# Side-chain swaps in a minibinder against ribosomal protein uS9

The target is uS9, a protein of the small ribosomal subunit. The binding site centers on two helical stretches and the loops that follow them, a surface where leucines sit among acidic and basic side chains.

Target sequence: MQATEQKSNRVSYAGTGRRKSSVVRVRLVPGSGQLTINRKAGDLYLQFNPTYLALVKAPLEALGLEGDYDIIANARGGGLTGQADAIRLGVARALCQLDPDNRKPLKLEGYLTRDPRAKERKKYGLRKARKAPQYSKR

The binder was an 84-residue helical miniprotein with this starting sequence: DDDDNLSFEERGALFLRMARKALTRVVKKGATEAQLRAIVDRFVARFVLGNPGAAPYEDEIRELLYAFVPQAMREEEAERRRRQ

The two are predicted to dock like this:
Amino acid sequence: MQATEQKSNRVSYAGTGRRKSSVVRVRLVPGSGQLTINRKAGDLYLQFNPTYLALVKAPLEALGLEGDYDIIANARGGGLTGQADAIRLGVARALCQLDPDNRKPLKLEGYLTRDPRAKERKKYGLRKARKAPQYSKR
Amino acid sequence: DDDDNLSFEERGALFLRMARKALTRVVKKGATEAQLRAIVDRFVARFVLGNPGAAPYEDEIRELLYAFVPQAMREEEAERRRRQ
Repeated sequence: MQATEQKSNRVSYAGTGRRKSSVVRVRLVPGSGQLTINRKAGDLYLQFNPTYLALVKAPLEALGLEGDYDIIANARGGGLTGQADAIRLGVARALCQLDPDNRKPLKLEGYLTRDPRAKERKKYGLRKARKAPQYSKR
Repeated sequence: DDDDNLSFEERGALFLRMARKALTRVVKKGATEAQLRAIVDRFVARFVLGNPGAAPYEDEIRELLYAFVPQAMREEEAERRRRQ
């Protein structure tokens, strides 16, 4: 693991996430993939909701780093959905601190945006571009 | 900041590069081919969800990453043998 001792910061990497009334401070520490939220097991904190659990781990999975870092989050305010979204953003920001080259992939997936405004996406996809497969080969 | 308006083709190229890097990391951790293919399925589904204009290319993108999986596995095995 060449990234384990990059020393861009201490042994942990930090990021803050905000979503509506929720504010979360996230730390990533080298570990085995454990999730801790407000000093409780993260599974229990998120009520074993698979959607929330997937949300908070998504940035690590996208980079192939799931299982390499523990997520430690201190969350306050808002509901569980807002807190899960805020944790995801905080994890993504911590991953950018870990390695600046993570920024582009995380931005592509929408993990670095407080409110991605995804409603436009669904209508755009229904516009079905004619000949789109070979349209822009550059 | 460096988040410019990428074309669909540029988004596709970035996605494929990132997915190959992530798969290579997972190969180094000892994942089986079946596990790697499941990861490919999740990567492609997520990319198409976030980029609906990619839907006509979904099967092509998936097959490109499926083809990469055994290649990455063979390269990791060869690299491991060189380290012996």

All structures and binding effects described here were computed, and none was measured.

In the starting model, the binder's first helix ran past target Leu108, Pro105 and Leu63 to the loop holding Asp68. Its second helix paired two arginines with target Glu61. Each mutant was built on the working design, meaning the best one so far, and compared with it. Swaps carried forward only where noted.

## Phe15 to Ala and Lys29 to Glu

In the first helix, Phe15 grazed target Leu108 and Glu109, while Lys29 made a salt bridge to target Asp68 and a hydrogen bond to the Gly64 backbone. Predicted affinity after these swaps turned out lower.

The mutant had no reliable pose. Glutamate would plausibly repel Asp68, though losing the phenylalanine ring may also have mattered.

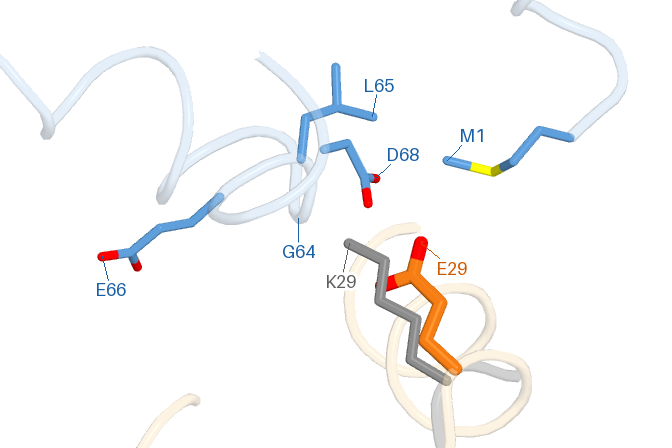
Lys29 to Glu near target Gly64 and Asp68, with the old side chain gray, the new one orange and target residues blue. In every panel, a dashed line is a polar contact in that particular model; the text follows the consensus of the predictions, so the two can differ.

## Asp2 to Pro and Ala22 to Gln

Asp2, in the binder's opening loop, brushed target Lys104 and Lys107. Ala22, in the first helix, rested against target Leu63. Once both swaps were introduced, the modeled interaction weakened.

The new contacts were uncertain. Glutamine may have been too large and polar for alanine's spot, but its effect could not be separated from the proline's.

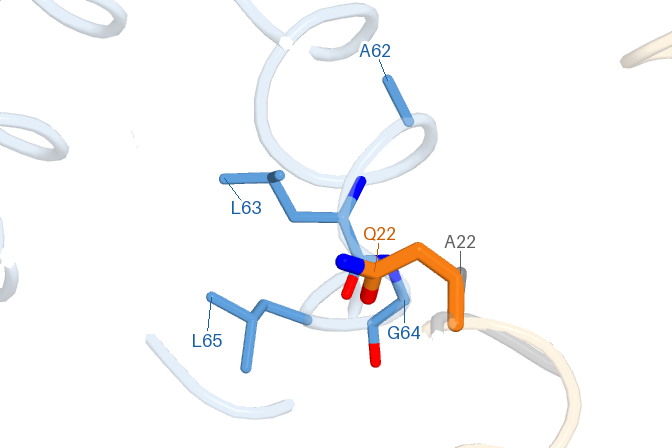
Ala22 to Gln near target Leu63, overlaid on the earlier pose.

## Phe43 to His

Phe43, in the second helix, lay against target Ala62. With histidine there, the complex was predicted to form about as readily, and phenylalanine stayed.

The model could not place this mutant with confidence. One flat ring may simply have stood in for another.

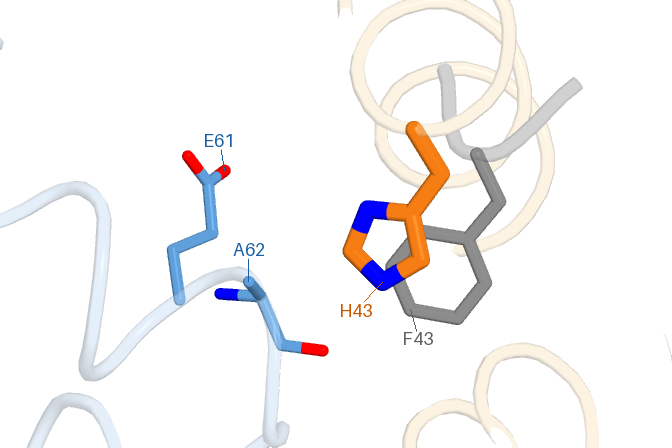
Phe43 to His beside target Glu61 and Ala62.

## Val26 to Ala

Val26, in the first helix, made only glancing contact with target Gly64. When alanine was modeled there, the complex was destabilized.

No dependable pose emerged, and so faint a contact explains little. Valine's extra bulk may have helped seat the helix against the target loop.

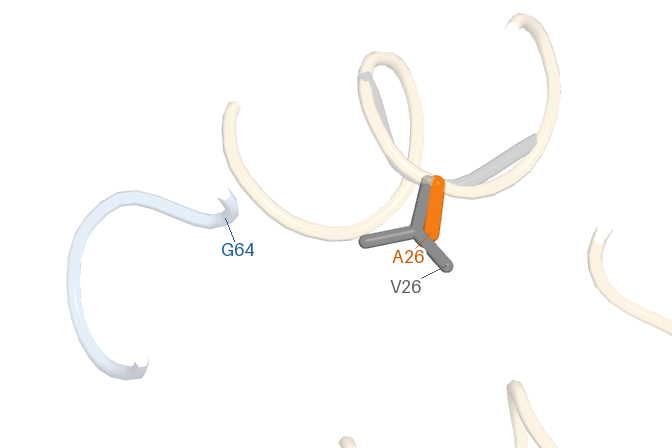
Val26 to Ala near target Gly64, overlaid on the earlier pose.

## Ala22 to Phe and Lys29 to Gln

Along the first helix, Ala22 touched target Leu63, and Lys29 held target Asp68 and the Gly64 backbone. Putting these swaps into the binder made predicted affinity fall.

The binding geometry was unresolved. Neutral glutamine cannot form a salt bridge, and phenylalanine could have crowded Leu63, so either might have been responsible.

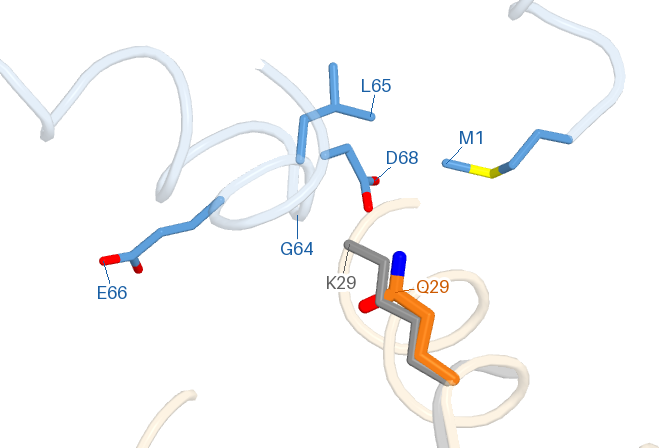
Lys29 to Gln near target Gly64 and Asp68, overlaid on the earlier pose.

## Gly50 to Val

Gly50, in the second helix, had no lasting contact with the target. The computed verdict on valine was probably a far better binder, and this became the working design.

The pose shifted, and Val50 settled against target Glu109. Binder Arg46 gained contacts with target Glu109 and Tyr111, including a hydrogen bond to the Glu109 backbone. Valine likely supplied packing surface that glycine lacked, and may also have steadied the helix.

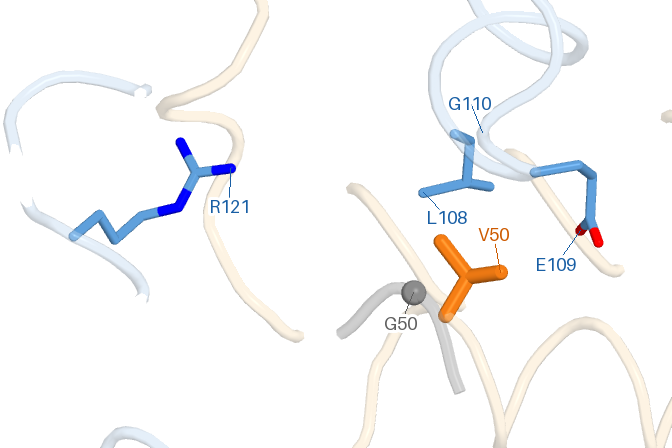
Gly50 to Val beside target Leu108, Glu109 and Gly110.

## Glu9 to Gln

Glu9, early in the first helix, did not consistently touch the target. Predicted affinity following the swap to glutamine turned out far lower.

Gln9 made no steady contact either, although the pose moved. The contacts do not explain this loss.

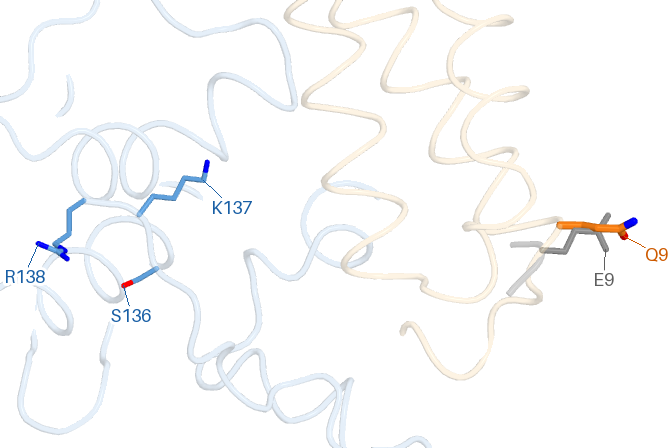
Glu9 to Gln with target Ser136, Lys137 and Arg138.

## Phe15 to Tyr

In the working design, Phe15 of the first helix leaned on target Glu109. Once tyrosine was introduced, the predicted interaction weakened.

Tyr15 still met Glu109, in an altered pose. Its added hydroxyl may have been awkward to accommodate, since burying a polar group is costly without a good hydrogen-bond partner.

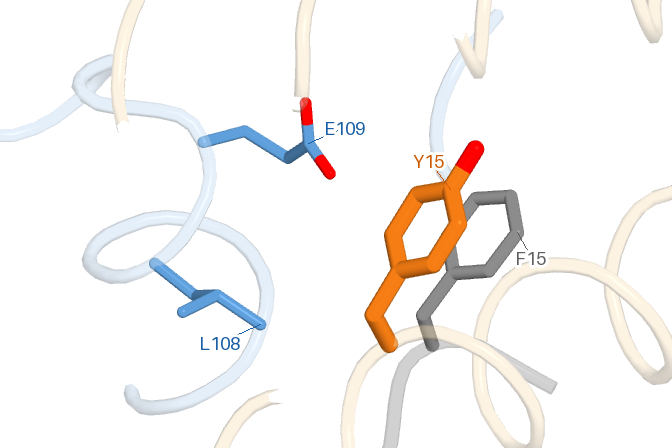
Phe15 to Tyr beside target Leu108 and Glu109.

## Phe8 to Lys and Val50 to Arg

Phe8, in the first helix, contacted target Pro133, and Val50, in the second, contacted target Glu109. With both swaps, the complex was expected to form far less readily.

In the shifted pose, Lys8 had no steady partner. Arg50 hydrogen-bonded to the Glu109 backbone but sat near target Arg88. Binder Arg46 lost Glu109 and binder Phe47 lost target Leu108, despite gains at target Gly64 and Asp68. Charge repulsion and lost packing probably both contributed.

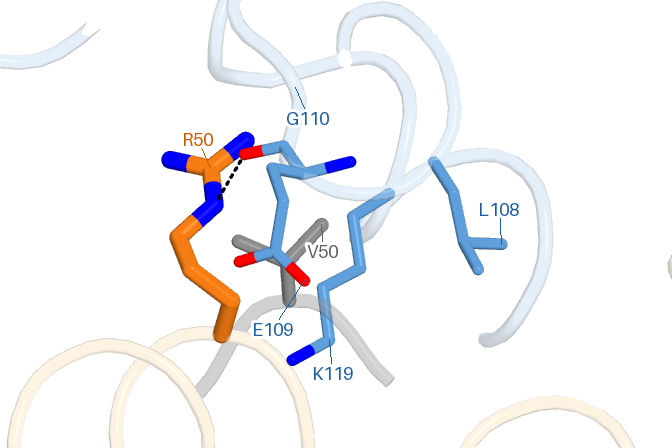
Val50 to Arg near target Leu108, Glu109 and Gly110.

## Asp4 to Glu and Arg42 to Glu

Both old residues formed salt bridges: Asp4, in the opening loop, with target Lys107, and Arg42, in the second helix, with target Glu61. When the swaps were modeled, the complex was greatly destabilized.

There was no trustworthy pose. The charge reversal facing Glu61 seems the likelier cause, since the other swap kept its charge.

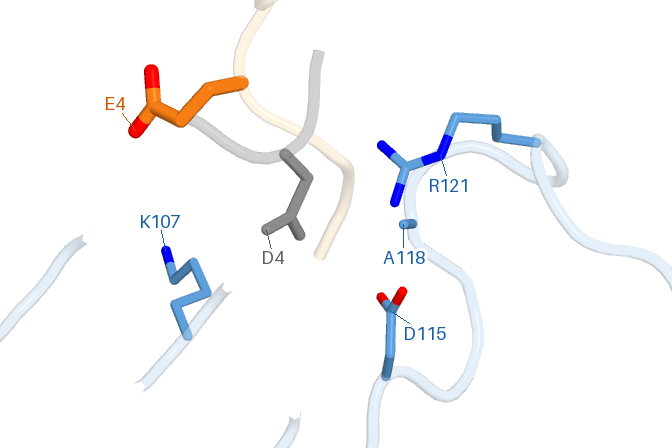
Asp4 to Glu near target Lys107, overlaid on the earlier pose.

## Leu14 to Ile and Arg46 to His

Leu14, in the first helix, touched target Lys104, Pro105 and Leu108. Arg46, in the second, engaged target Glu109 and Tyr111 but lay near the target's positive Arg88. Putting in both swaps raised predicted affinity, and they carried forward.

Ile14 kept the same partners. His46 retained the Glu109 backbone bond and added a hydrogen bond to Tyr111. As the pose adjusted, binder Met18 gained target Leu63 and Glu109, while binder Phe47 lost Leu108. Less repulsion from Arg88 may have helped, but neither swap was tested alone.

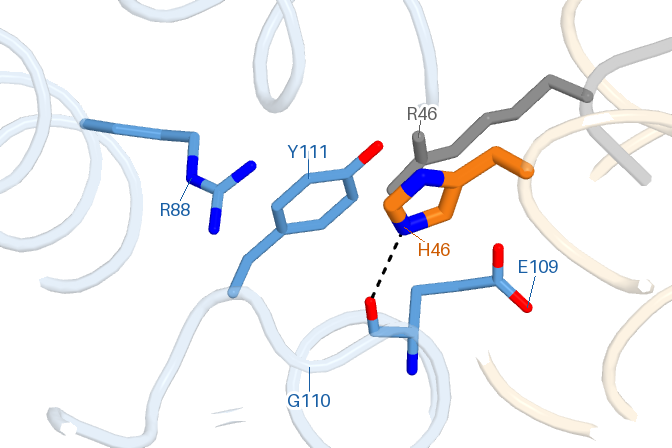
Arg46 to His among target Arg88, Glu109 and Tyr111.

## Arg25 to Trp

Arg25, in the first helix, hydrogen-bonded to the backbone of target Leu63 and lay along Gly64 and Leu65. Once tryptophan was introduced, the computed interaction weakened sharply.

The binder's placement became uncertain. A broad, rigid ring probably could not reproduce arginine's flexible reach to that backbone.

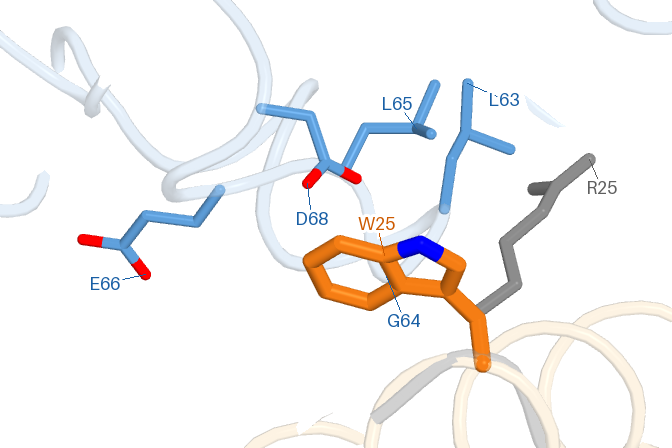
Arg25 to Trp near target Leu63, Gly64 and Leu65, overlaid on the earlier pose.

## Arg20 to Ile and Ala22 to Glu

In the first helix, Arg20 had no regular target partner, while Ala22 sat against target Leu63. With these swaps, the complex was predicted to form far less readily.

No clear pose resulted. A larger, charged residue against leucine is a plausible cause, though Arg20 might have mattered indirectly.

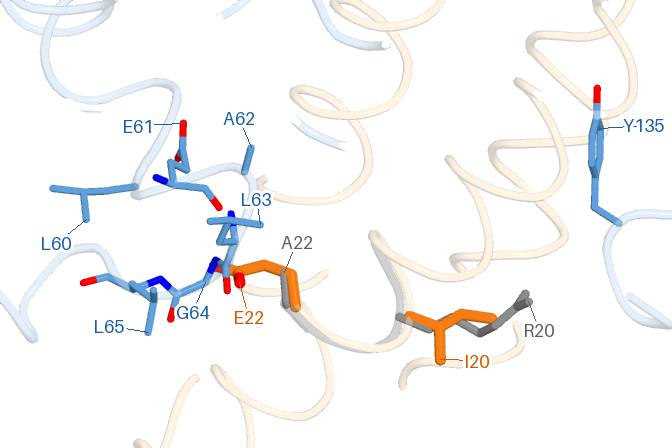
Ala22 to Glu and Arg20 to Ile with target Leu63 and Tyr135, overlaid on the earlier pose.

## Leu16 to Glu and Val26 to Ala

Leu16 contacted target Tyr135, and Val26, farther along the first helix, skimmed target Gly64. When this pair was modeled, the complex was strongly destabilized.

The new contacts could not be assigned. Val26 to Ala had already been unfavorable alone, and replacing a hydrophobic contact with a charge may have added to the cost.

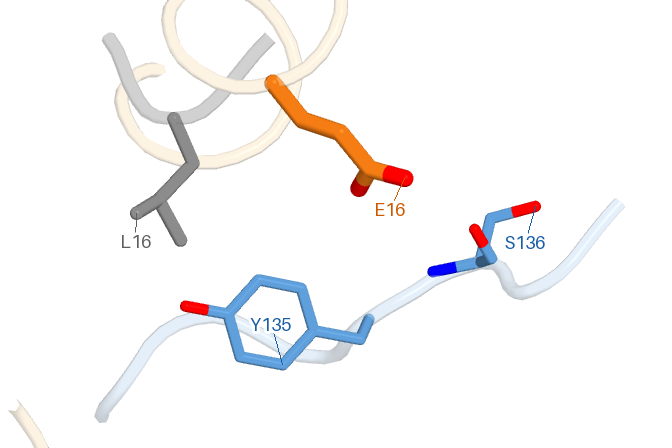
Leu16 to Glu beside target Tyr135 and Ser136.

## Ala22 to Val and His46 to Arg

Ala22, in the first helix, met target Leu63. His46, in the second, hydrogen-bonded to target Tyr111 and the Glu109 backbone. With both swaps in the binder, predicted affinity fell steeply.

Val22 still touched Leu63, and Arg46 bonded to Tyr111 and formed a salt bridge with Glu109. But the pose moved, and binder Met18, Arg25 and Lys29 lost contacts with target Glu109, Gly64 and Glu66, respectively. Those first-helix losses suggest that valine wedged the helix away.

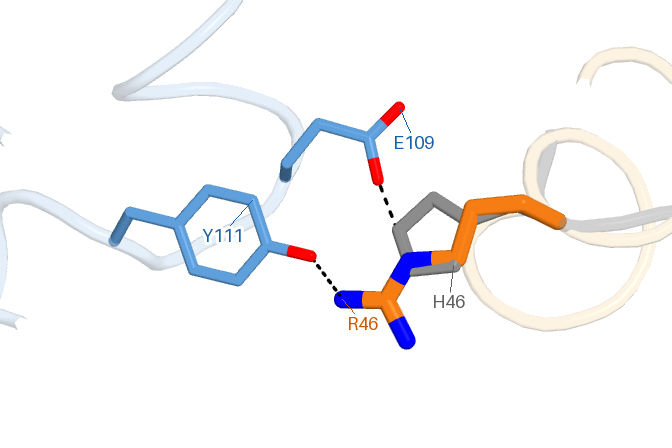
His46 to Arg near target Glu109 and Tyr111, with the old binder overlaid on the new pose.

## Phe43 to His and His46 to Arg

In the second helix, Phe43 rested on target Glu61 and Ala62, while His46 held target Glu109 and Tyr111. The prediction marked this mutant as probably a better binder, and it became the working design.

His43 hydrogen-bonded to both Glu61 and Glu109. Arg46 kept the Glu109 backbone bond, again near target Arg88. In the shifted pose, binder Phe15, Ile39 and Phe47 gained contacts, while Ile14 and Met18 lost some.

Histidine's ring nitrogens plausibly suited the space between two acids. The same swap was neutral in the starting design, so any benefit seems to have depended on the surrounding residues.

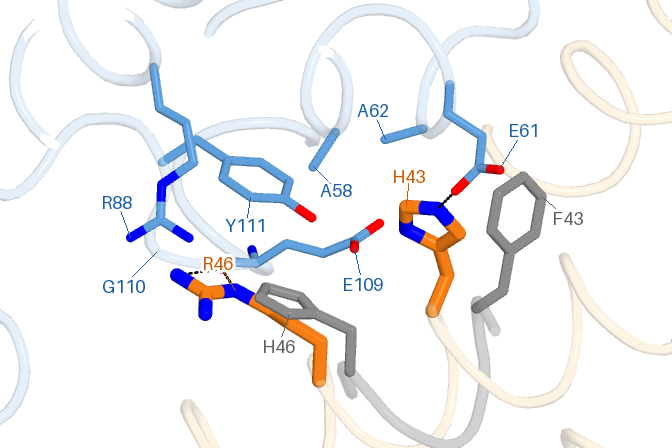
Phe43 to His and His46 to Arg among target Glu61, Arg88, Glu109 and Tyr111.

## Leu64 to Glu

Binder Leu64, in the third helix, had no stable target contact. Predicted affinity following the swap turned out essentially unchanged, so leucine stayed.

The glutamate also found no partner, although binder Leu49 picked up target Arg117. This position was probably too far from the interface to matter much.

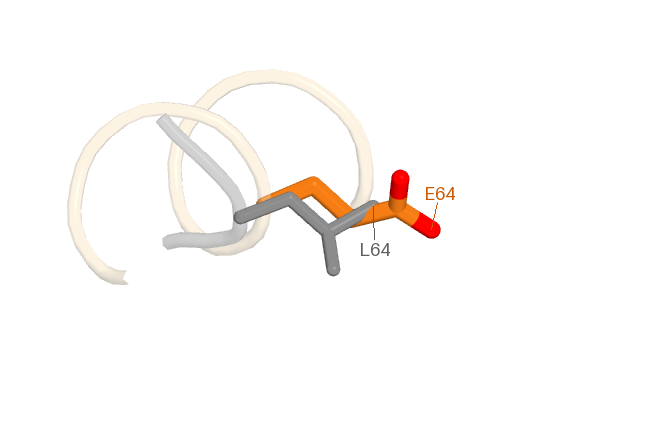
Binder Leu64 to Glu, with no target residue close enough to draw.

## Met18 to Ser

Met18, in the first helix, lay against target Pro105. Once serine was introduced, the modeled interaction strengthened, and the swap was kept.

Ser18 also touched Pro105, so the contacts offer no clear explanation. A smaller side chain may have fitted more comfortably.

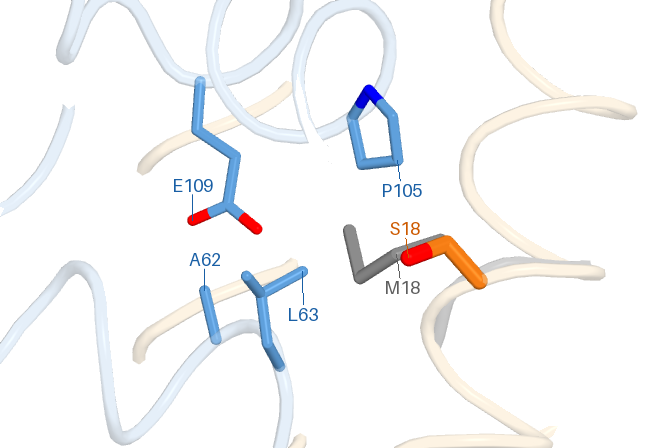
Met18 to Ser near target Leu63, Pro105 and Glu109.

## Ser18 to Ile and Val26 to Asp

In the first helix, Ser18 contacted target Pro105 and Val26 now sat against target Gly64. With these swaps, the complex was expected to form far less readily.

No convincing pose was found. Isoleucine's branching may have crowded Pro105, or aspartate may have fared poorly beside an acidic target loop.

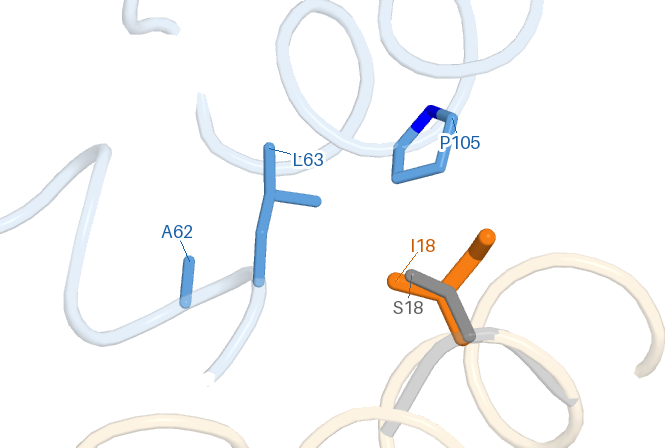
Ser18 to Ile near target Ala62, Leu63 and Pro105, overlaid on the earlier pose.

## The best design

The best design was the one produced by Met18 to Ser. It differed from the start by Leu14 to Ile, Met18 to Ser, Phe43 to His and Gly50 to Val, with position 46 back at arginine. It was predicted to bind far better than the start, with a confidently modeled interface.

Final sequence: DDDDNLSFEERGAIFLRSARKALTRVVKKGATEAQLRAIVDRHVARFVLVNPGAAPYEDEIRELLYAFVPQAMREEEAERRRRQ

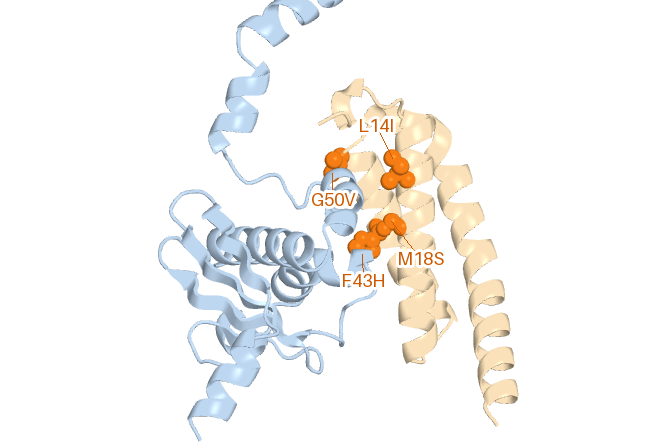
The final complex, with the target pale blue, the binder pale orange and side chains that differ from the start as orange spheres.

## What this target wants from a binder

Along the binder's first helix, the predictions favored a close fit: Ile14 against target Lys104 and Leu108, Phe15 against Glu109, a small Ser18 at Pro105, Ala22 at Leu63 and Val26 at Gly64. Long, positive Arg25 and Lys29 supplied hydrogen bonds to the target backbone, with Lys29 also pairing with target Asp68.

On the second helix, they favored Arg42 opposite target Glu61, His43 between target Glu61 and Glu109, and a compact, hydrophobic Val50 against Glu109 and Gly110. Binder position 46 could reach the Glu109 backbone with either arginine or histidine. Aspartates in the opening loop complemented target Arg103 and Lys107.

The predictions argued against tryptophan at binder position 25, tyrosine at 15, alanine at 26 and, for unclear reasons, glutamine at 9. Paired swaps gave less direct warnings: avoid enlarging Ala22, placing acids opposite the target's Glu61 or Asp68, or adding positive charge at position 50, near target Arg88.